# Mutating a nanobody against MutS

The nanobody covered a patch of the DNA mismatch repair protein MutS from Acidobacteriota made up of a strand, the loop after it and a helical face, where aliphatic and aromatic side chains lay among acidic ones.

Target sequence: MTEDEQPVELPIEDSIDLHTFAPRDIPDVVASYLEAAQEAGFEEVRIIHGRGIGVQKERVRGVLEKSALVEAFEEATPDRGGWGATVVRLARLRSS

Starting nanobody: EVQLVESGGGLVQAGGSLRLSCVASGITISNNQMAWYRQPPGNERDWVATIYNDIPFYADSVKGRFTVSRDNAKNTLYLQMNSLEPEDTATYYCWDITNDIWGQGTLVTVSS

A model of the two together, with the target as the first chain:
């Protein structure tokens, strides 16, 4: 086993926690993260935005609705963060 | 005592390059989620770049010109800034997102 390889069988998701980012940065950070995650080969990412009154969630959702990189998104199941997180399926990159 | 100290700022002509350093003491940053922000004169602090779960990503205005990297042996985060423009003039801040710690900032001035 290599010391630097991930020990999990096949993590097909990455996650980013945005709760410490300023709300005004959310659109740019999310858009750039989605691009980088897609290029890194992730098919699914989980965006953790927090549970408050839903303002951060709606801000993230607004970016996801407009992104050509997003195939679908939905609220996380309770065991993956519930309404404090959004699961995003990324559009496949077309290989050469 | 835990702190992040930025350095490497200065005056540079447009088109030039500069490398900023952020040296951590009192904590190890080798696996931490880290970011660079900048505050242009008279404006709010703007996001520049992040390295999160070892994935680097950048604001559109700097993509292709700036590169974030890390040297674990020196406990240091870097921002390589190429093709600098006057609009890049700002105080640059290092942020350890994992521990929610900010540095004091280093001034970069890009002259035309």
């Amino acid at each position: 086993m290599t010391e630097d390889e991930q020990p999990v069988e096949l993590p097909i998701e990455d996650s980013i926690d945005l709760h410490t980012f300023a709300p005004r940065d959310i659109p740019d950070v999310v858009a750039s993260y989605l691009e980088a995650a897609q290029e890194a080969g992730f098919e699914e990412v989980r965006i953790i935005h927090g549970r408050g009154i839903g303002v951060q969630k709606e801000r993230v959702r607004g970016v996801l609705e407009k992104s050509a990189l997003v195939e679908a998104f939905e609220e996380a199941t309770p065991d993956r963060g519930g309404w404090g997180a959004t699961v995003v399926r990324l559009a496949r990159l077309r290989s050469s | 005592e835990v702190q992040l100290v930025e350095s490497g700022g200065g005056l540079v002509q447009a088109g030039g390059s500069l490398r900023l350093s952020c040296v951590a003491s009192g904590i190890t940053i080798s696996n931490n989620q880290m970011a660079w922000y900048r505050q242009p004169p008279g404006n709010e602090r703007d996001w520049v770049a992040t390295i999160y779960n070892d994935i680097p990503f950048y604001a559109d205005s700097v993509k292709g010109r700036f590169t974030v990297s890390r040297d674990n042996a020196k406990n240091t985060l870097y921002l390589q800034m190429n093709s600098l423009e006057p609009e890049d003039t700002a105080t640059y801040y290092c942020w350890d997102i994992t521990n929610d710690i900010w540095g004091q900032g280093t001034l970069v001035t890009v002259s035309s």

Structures and binding outcomes alike were predicted by computer modeling, not measured. Numbering runs sequentially along each chain rather than by an antibody scheme.

At the start, the binder's CDR2 spanned the strand and helix, CDR3 met the loop, and framework residues lay along the helix. Each trial mutated the best design so far, called the parent, and was compared with it.

1. With Ile55 to Leu in CDR2 and Ile97 to Val in CDR3, the binder was predicted to grip the target better. Leu55 kept target Ala36 and Phe42 and added Tyr33 and Ala37, while Val97 still rested on target Phe21. Binder Tyr52 also gained contact with target Ser15. Leucine branches farther from the backbone and may have fitted the helix better, though neither mutation was tested alone. This design became the parent.

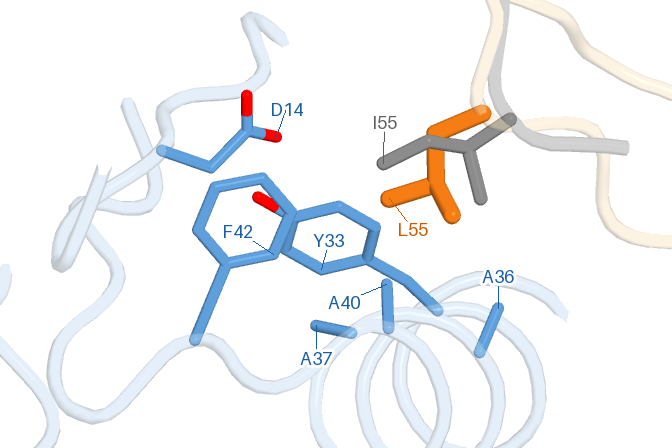
Ile55 to Leu near target Tyr33, Ala36, Ala37 and Phe42, with the old side chain gray, the new one orange and target residues blue. These views use one predicted model apiece and draw its polar contacts as dashes; some don't hold up in repeat predictions, and the text doesn't count them.

2. In silico, Thr50 to Gln, Phe57 to Leu and Tyr58 to Phe, all in CDR2, lowered affinity. Gln50 settled against target Phe21, and Phe58 kept the backbone hydrogen bond to target Ser32. Leu57, however, lost target Ile16 and Val29, suggesting that it could not bridge strand and helix as the ring had. The parent was kept.

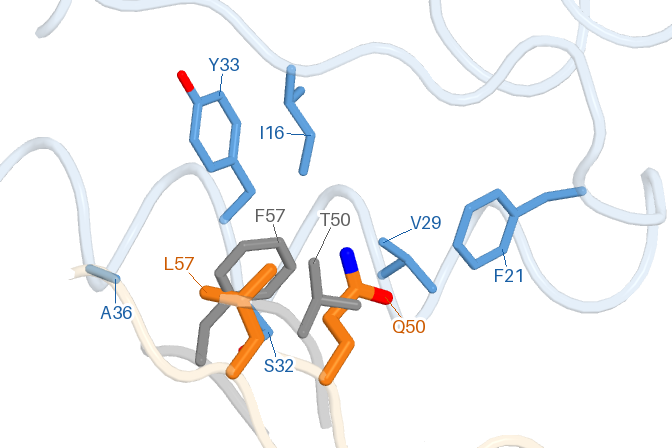
Phe57 to Leu and Thr50 to Gln, with target Ile16, Phe21, Val29 and Tyr33.

3. Tyr52 to Val and Asp54 to Ser in CDR2, with Val97 to Thr, made the modeled binder bind better. Position 52 traded target Ser15 for Ile16, a natural partner for nonpolar valine. Thr97 stayed on target Phe21 and added a backbone hydrogen bond to Thr20, which binder Asp100 now touched too. Ser54 made no lasting contact, though removing a negative charge may have suited this acidic surface. All three mutations were carried forward.

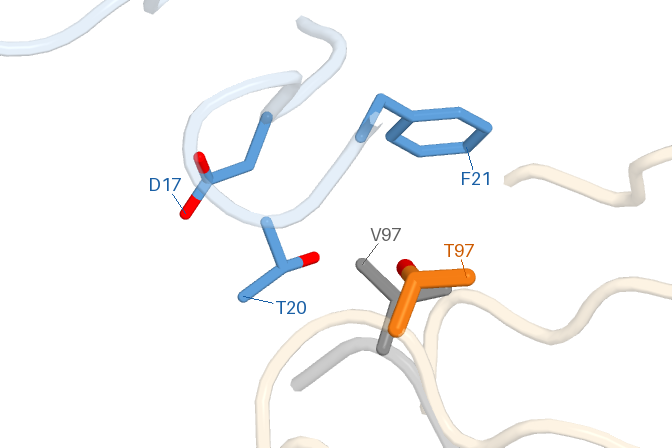
Val97 to Thr beside target Asp17, Thr20 and Phe21.

4. When Val52 to Ile and Phe57 to Asp were made, predicted recognition deteriorated sharply. The binder could not be placed reliably, so its new contacts were unknown. Phe57 had lain among target Ile16, Val29, Ser32, Tyr33 and Ala36, and burying a carboxylate in that largely nonpolar site would probably be costly. Neither mutation was kept.

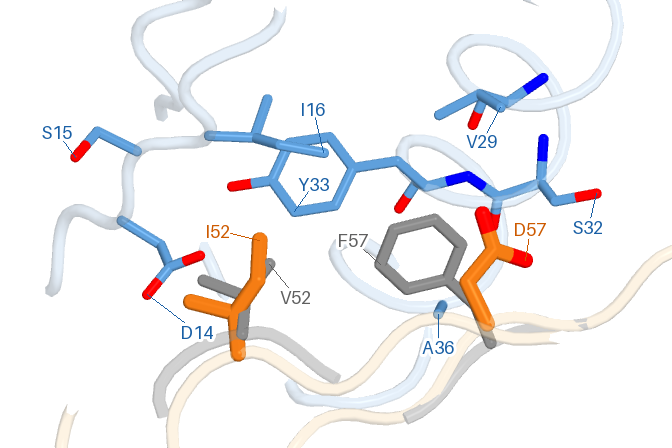
Phe57 to Asp and Val52 to Ile, laid onto the parent's pose near target Ile16, Val29 and Tyr33.

5. With Gln33 to His in CDR1 and Tyr58 to Trp, the computed grip was worse. Gln33 had lain against target Asp17 and hydrogen-bonded to its backbone, whereas histidine only grazed the strand. Trp58 preserved the main-chain bond to target Ser32, so the loss of glutamine's flexible amide seemed the likelier cause. The parent stood.

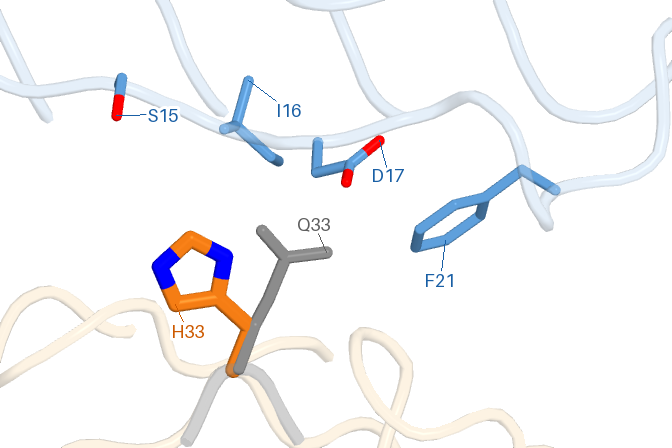
Gln33 to His beside target Ser15, Ile16 and Asp17.

6. In silico, Leu55 to Phe, together with Trp95 to Tyr in CDR3, lowered affinity greatly. Phe55 kept target Ala36 but exchanged Tyr33 and Ala37 for Ala40. Tyr95 hydrogen-bonded to target Thr20 but lost Phe21. Binder Val52 and Asn53 lost their strand contacts, and binder Asp60 approached the like-charged target Glu35. The new hydrogen bonds apparently could not offset the disturbed fit, and the variant was dropped.

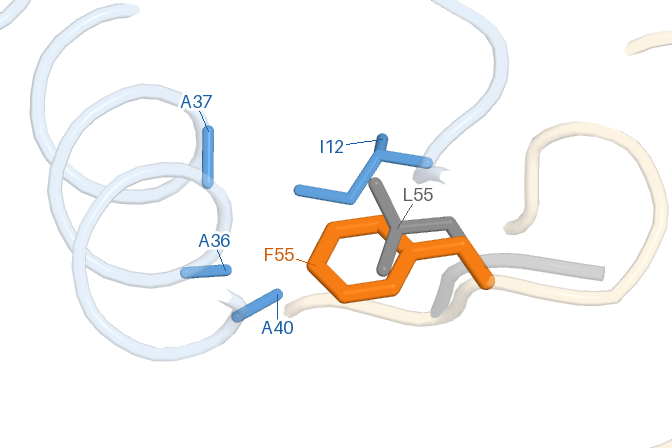
Leu55 to Phe near target Ala36, Ala37 and Ala40, with the parent laid onto the new pose.

7. Val52 to Trp, Pro56 to Ile and Thr97 to Trp made the binder bind far worse in the prediction. No trustworthy pose emerged, so contacts could not explain why. The indoles may have been too bulky where small side chains had met target Ile16 and Phe21, and losing proline may have loosened CDR2. The parent remained.

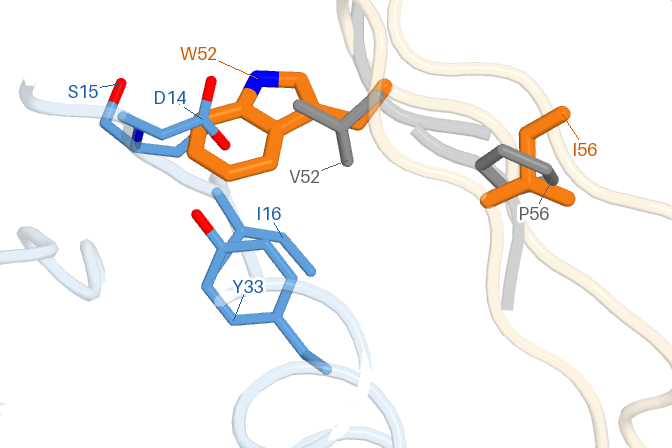
Val52 to Trp and Pro56 to Ile, laid onto the parent's pose near target Ser15, Ile16 and Tyr33.

8. Once Leu55 to Trp, Phe57 to Trp and, in CDR3, Asp100 to Leu were made, modeled recognition fell steeply. Trp55 extended to target Ala40 and Phe42, Trp57 hydrogen-bonded to the backbone of target Val29, and Leu100 still touched target Thr20. Yet binder Gln33, Val52 and Asn53 each lost a strand contact. Extra bulk against the helix may have levered the binder off the strand. The mutations were discarded.

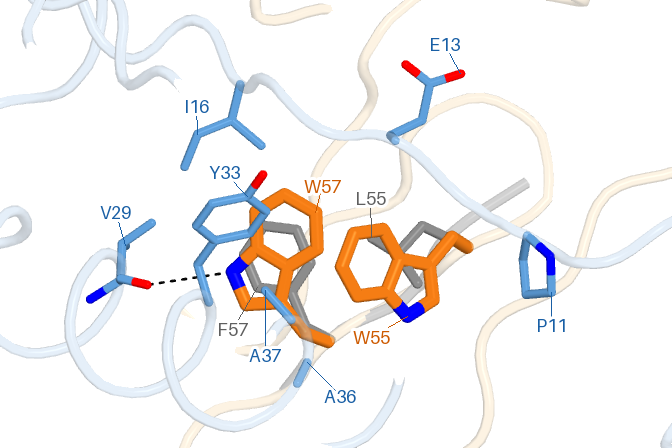
Leu55 to Trp and Phe57 to Trp near target Ile16, Val29, Tyr33 and Ala36, with the parent laid onto the new pose.

9. With Tyr58 to Gln and Trp95 to Tyr, the binder was expected to grip far worse. Gln58 retained the backbone bond to target Ser32, but Tyr95 reached only target Thr20, where tryptophan had also covered Phe21. Binder Tyr37, in the framework, lost target Asp25, and binder Phe57 lost target Val29. The broad indole may have helped seat the wider interface. The parent was retained.

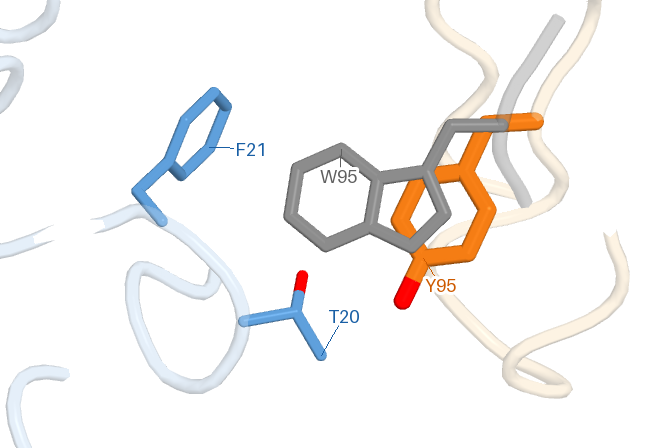
Trp95 to Tyr beside target Thr20 and Phe21.

10. In silico, Val52 to Asn and Trp95 to Tyr cut affinity severely. Asn52 replaced nonpolar contact with target Ile16 by a hydrogen bond to the Ser15 backbone. Tyr95 again missed target Phe21, and binder Tyr37 again left target Asp25. That recurrence cast suspicion on Tyr95 and left the effect of Asn52 uncertain. Neither was adopted.

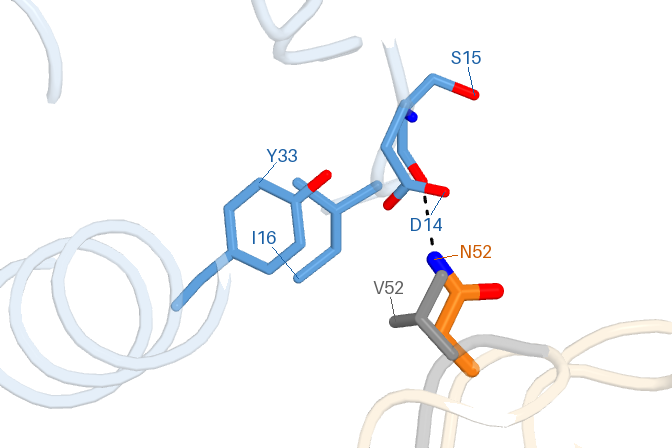
Val52 to Asn near target Asp14, Ser15 and Ile16.

11. Asn53 to Gly in CDR2, with Thr97 to Pro and Thr98 to Asp in CDR3, left predicted binding about the same. Pro97 preserved the backbone bond to target Thr20 and the contact with Phe21. Gly53 gave up a hydrogen bond to target Asp14, and Asp98 sat near the like-charged target Asp17. New contacts from binder Ser54 and Leu55 to target Glu13 may have compensated. The parent stayed.

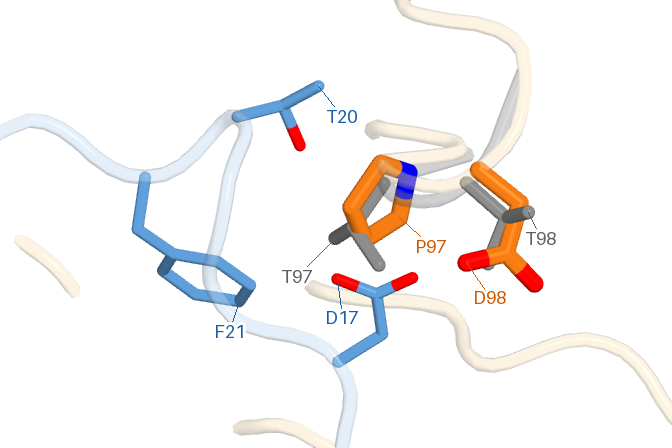
Thr97 to Pro and Thr98 to Asp, with target Asp17, Thr20 and Phe21.

12. After Thr50 to Tyr and Trp95 to Ser, computed recognition deteriorated greatly. Tyr50 reached target Phe21 and Val29, but little Ser95 had no stable contact, and binder Tyr37 lost its hold on target Asp25. A ring added elsewhere did not appear to replace the indole on the loop. The variant was set aside.

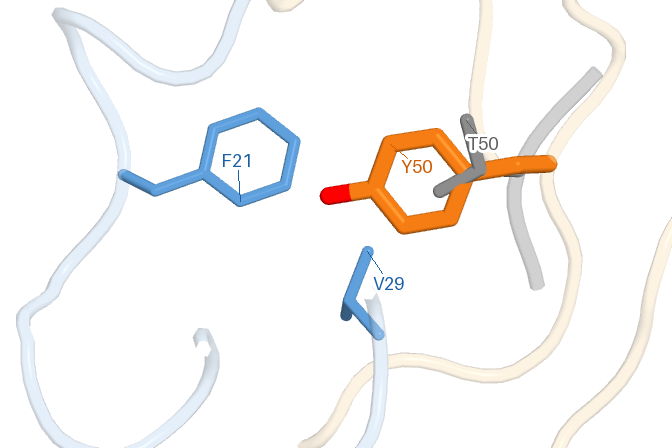
Thr50 to Tyr beside target Phe21 and Val29.

13. With Phe57 to Gln and Thr98 to Ser, the modeled binder gripped worse. Position 98 only brushed target His19 before and after. Gln57 kept target Ser32 and Tyr33 but lost Ile16, Val29 and Ala36, so reduced nonpolar packing was the probable cause. The parent was unchanged.

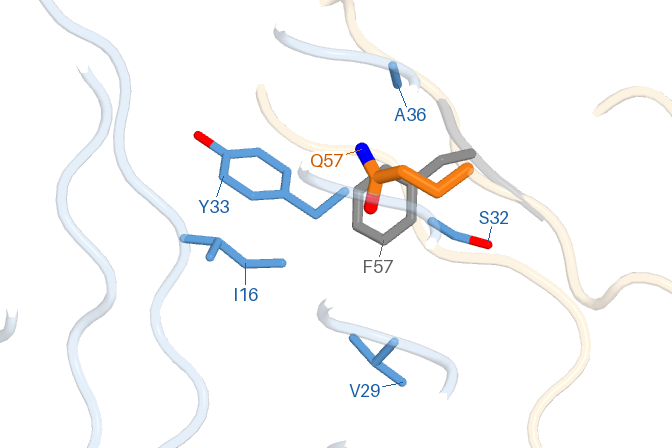
Phe57 to Gln among target Ile16, Val29, Ser32, Tyr33 and Ala36.

14. In silico, Gln33 to His and Thr97 to Gln lowered affinity sharply. His33 again lost the bond to target Asp17. Gln97 hydrogen-bonded to target Thr20 and the Asp17 backbone, but its own backbone bond to Thr20 vanished, as did binder Asp100's contact there. The drop exceeded that in trial 5, hinting that side-chain bonds were a poor substitute for a closely seated CDR3. Both mutations were dropped.

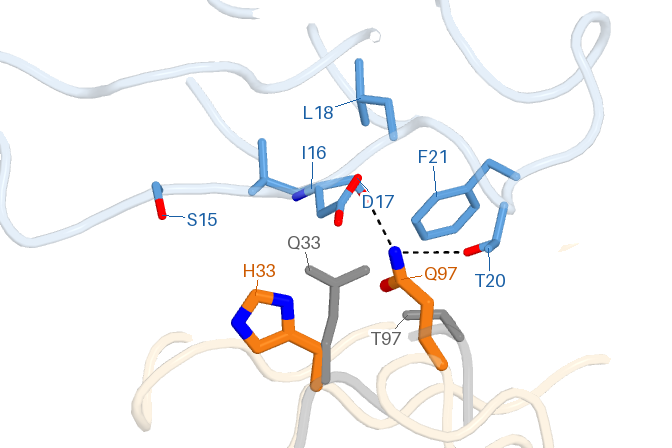
Thr97 to Gln and Gln33 to His near target Asp17, Thr20 and Phe21.

15. Phe57 to Leu, Thr97 to Ile and Asp100 to Glu made predicted binding far worse. Leu57 held only target Ser32 and Tyr33, and Ile97 kept target Phe21 without the backbone bond to Thr20. Binder Asp60 also neared target Asp28, a likely repulsion. A new hydrogen bond from Glu100 to target His19 was apparently too little to compensate, and the parent stood.

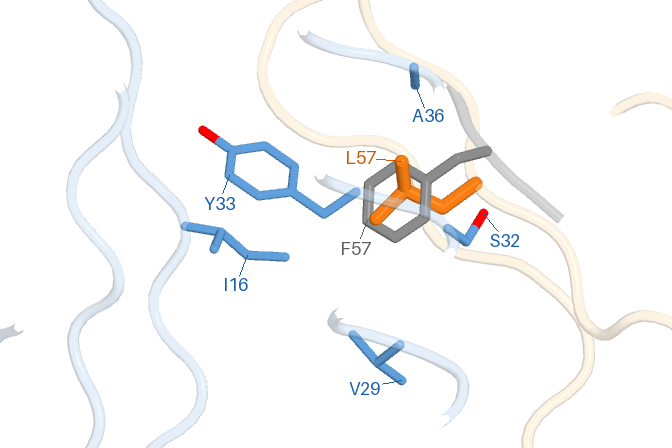
Phe57 to Leu among target Ile16, Val29, Ser32, Tyr33 and Ala36.

16. When Gln33 to Phe, Tyr58 to Glu and Trp95 to Thr were made, modeled recognition deteriorated severely. Phe33 touched target Asp17 but could not hydrogen-bond to it, while Glu58 kept the backbone bond to target Ser32. Binder Thr95, Thr97 and Asp100 all lacked the parent's contacts with the target loop, suggesting that CDR3 had lost its anchor. None of the mutations was kept.

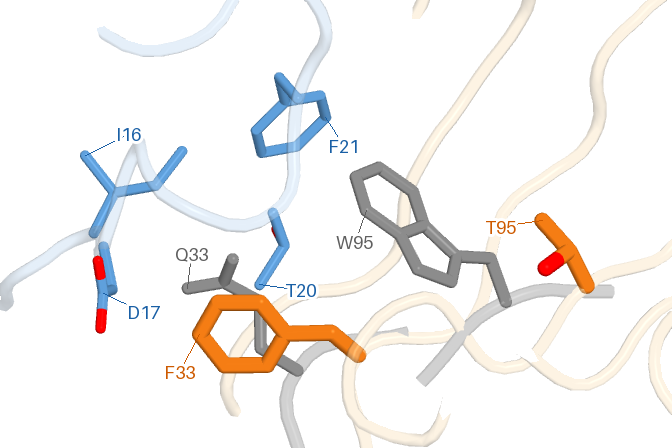
Gln33 to Phe and Trp95 to Thr, with target Ile16, Asp17, Thr20 and Phe21.

The best design came from trial 3 and was predicted to bind far better than the start, with a confidently modeled interface. It carried Tyr52 to Val, Asp54 to Ser, Ile55 to Leu and Ile97 to Thr.

Final nanobody: EVQLVESGGGLVQAGGSLRLSCVASGITISNNQMAWYRQPPGNERDWVATIVNSLPFYADSVKGRFTVSRDNAKNTLYLQMNSLEPEDTATYYCWDTTNDIWGQGTLVTVSS

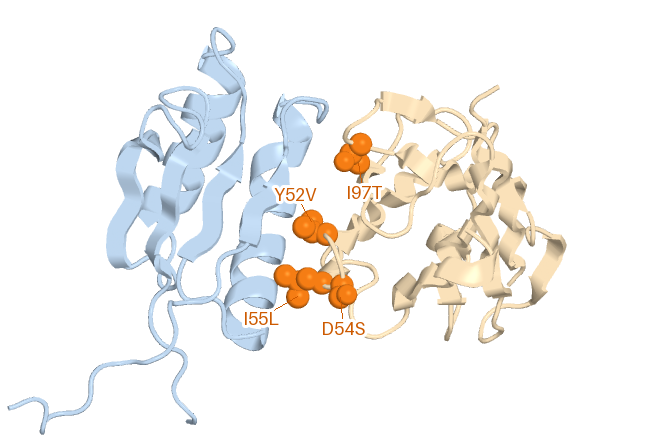
The final complex, with the target pale blue, the binder pale orange and side chains that differ from the start as orange spheres.

The predictions favored a binder with two aromatic anchors: Phe57 bridging target Ile16 and the helix, and Trp95 covering target Thr20 and Phe21. Around them they favored modest side chains, with nonpolar Val52 on target Ile16, Leu55 on target Tyr33, Ala36 and Ala37, and a compact residue at 97 that preserved the backbone bond to target Thr20. Polar support came from binder Gln33 at target Asp17 and the backbone of binder residue 58 at target Ser32. The binder's unmutated Tyr37, Glu44 and Lys63 paired with target Asp25, Arg24 and Glu35, respectively.

Because mutations came in groups, these individual preferences remained inferences. The predictions disfavored variants that replaced either anchor, removed the amide at binder position 33, or introduced bulky rings at 52, 55 or 97. They favored holding strand, loop and helix together over gaining contacts on one at the expense of another.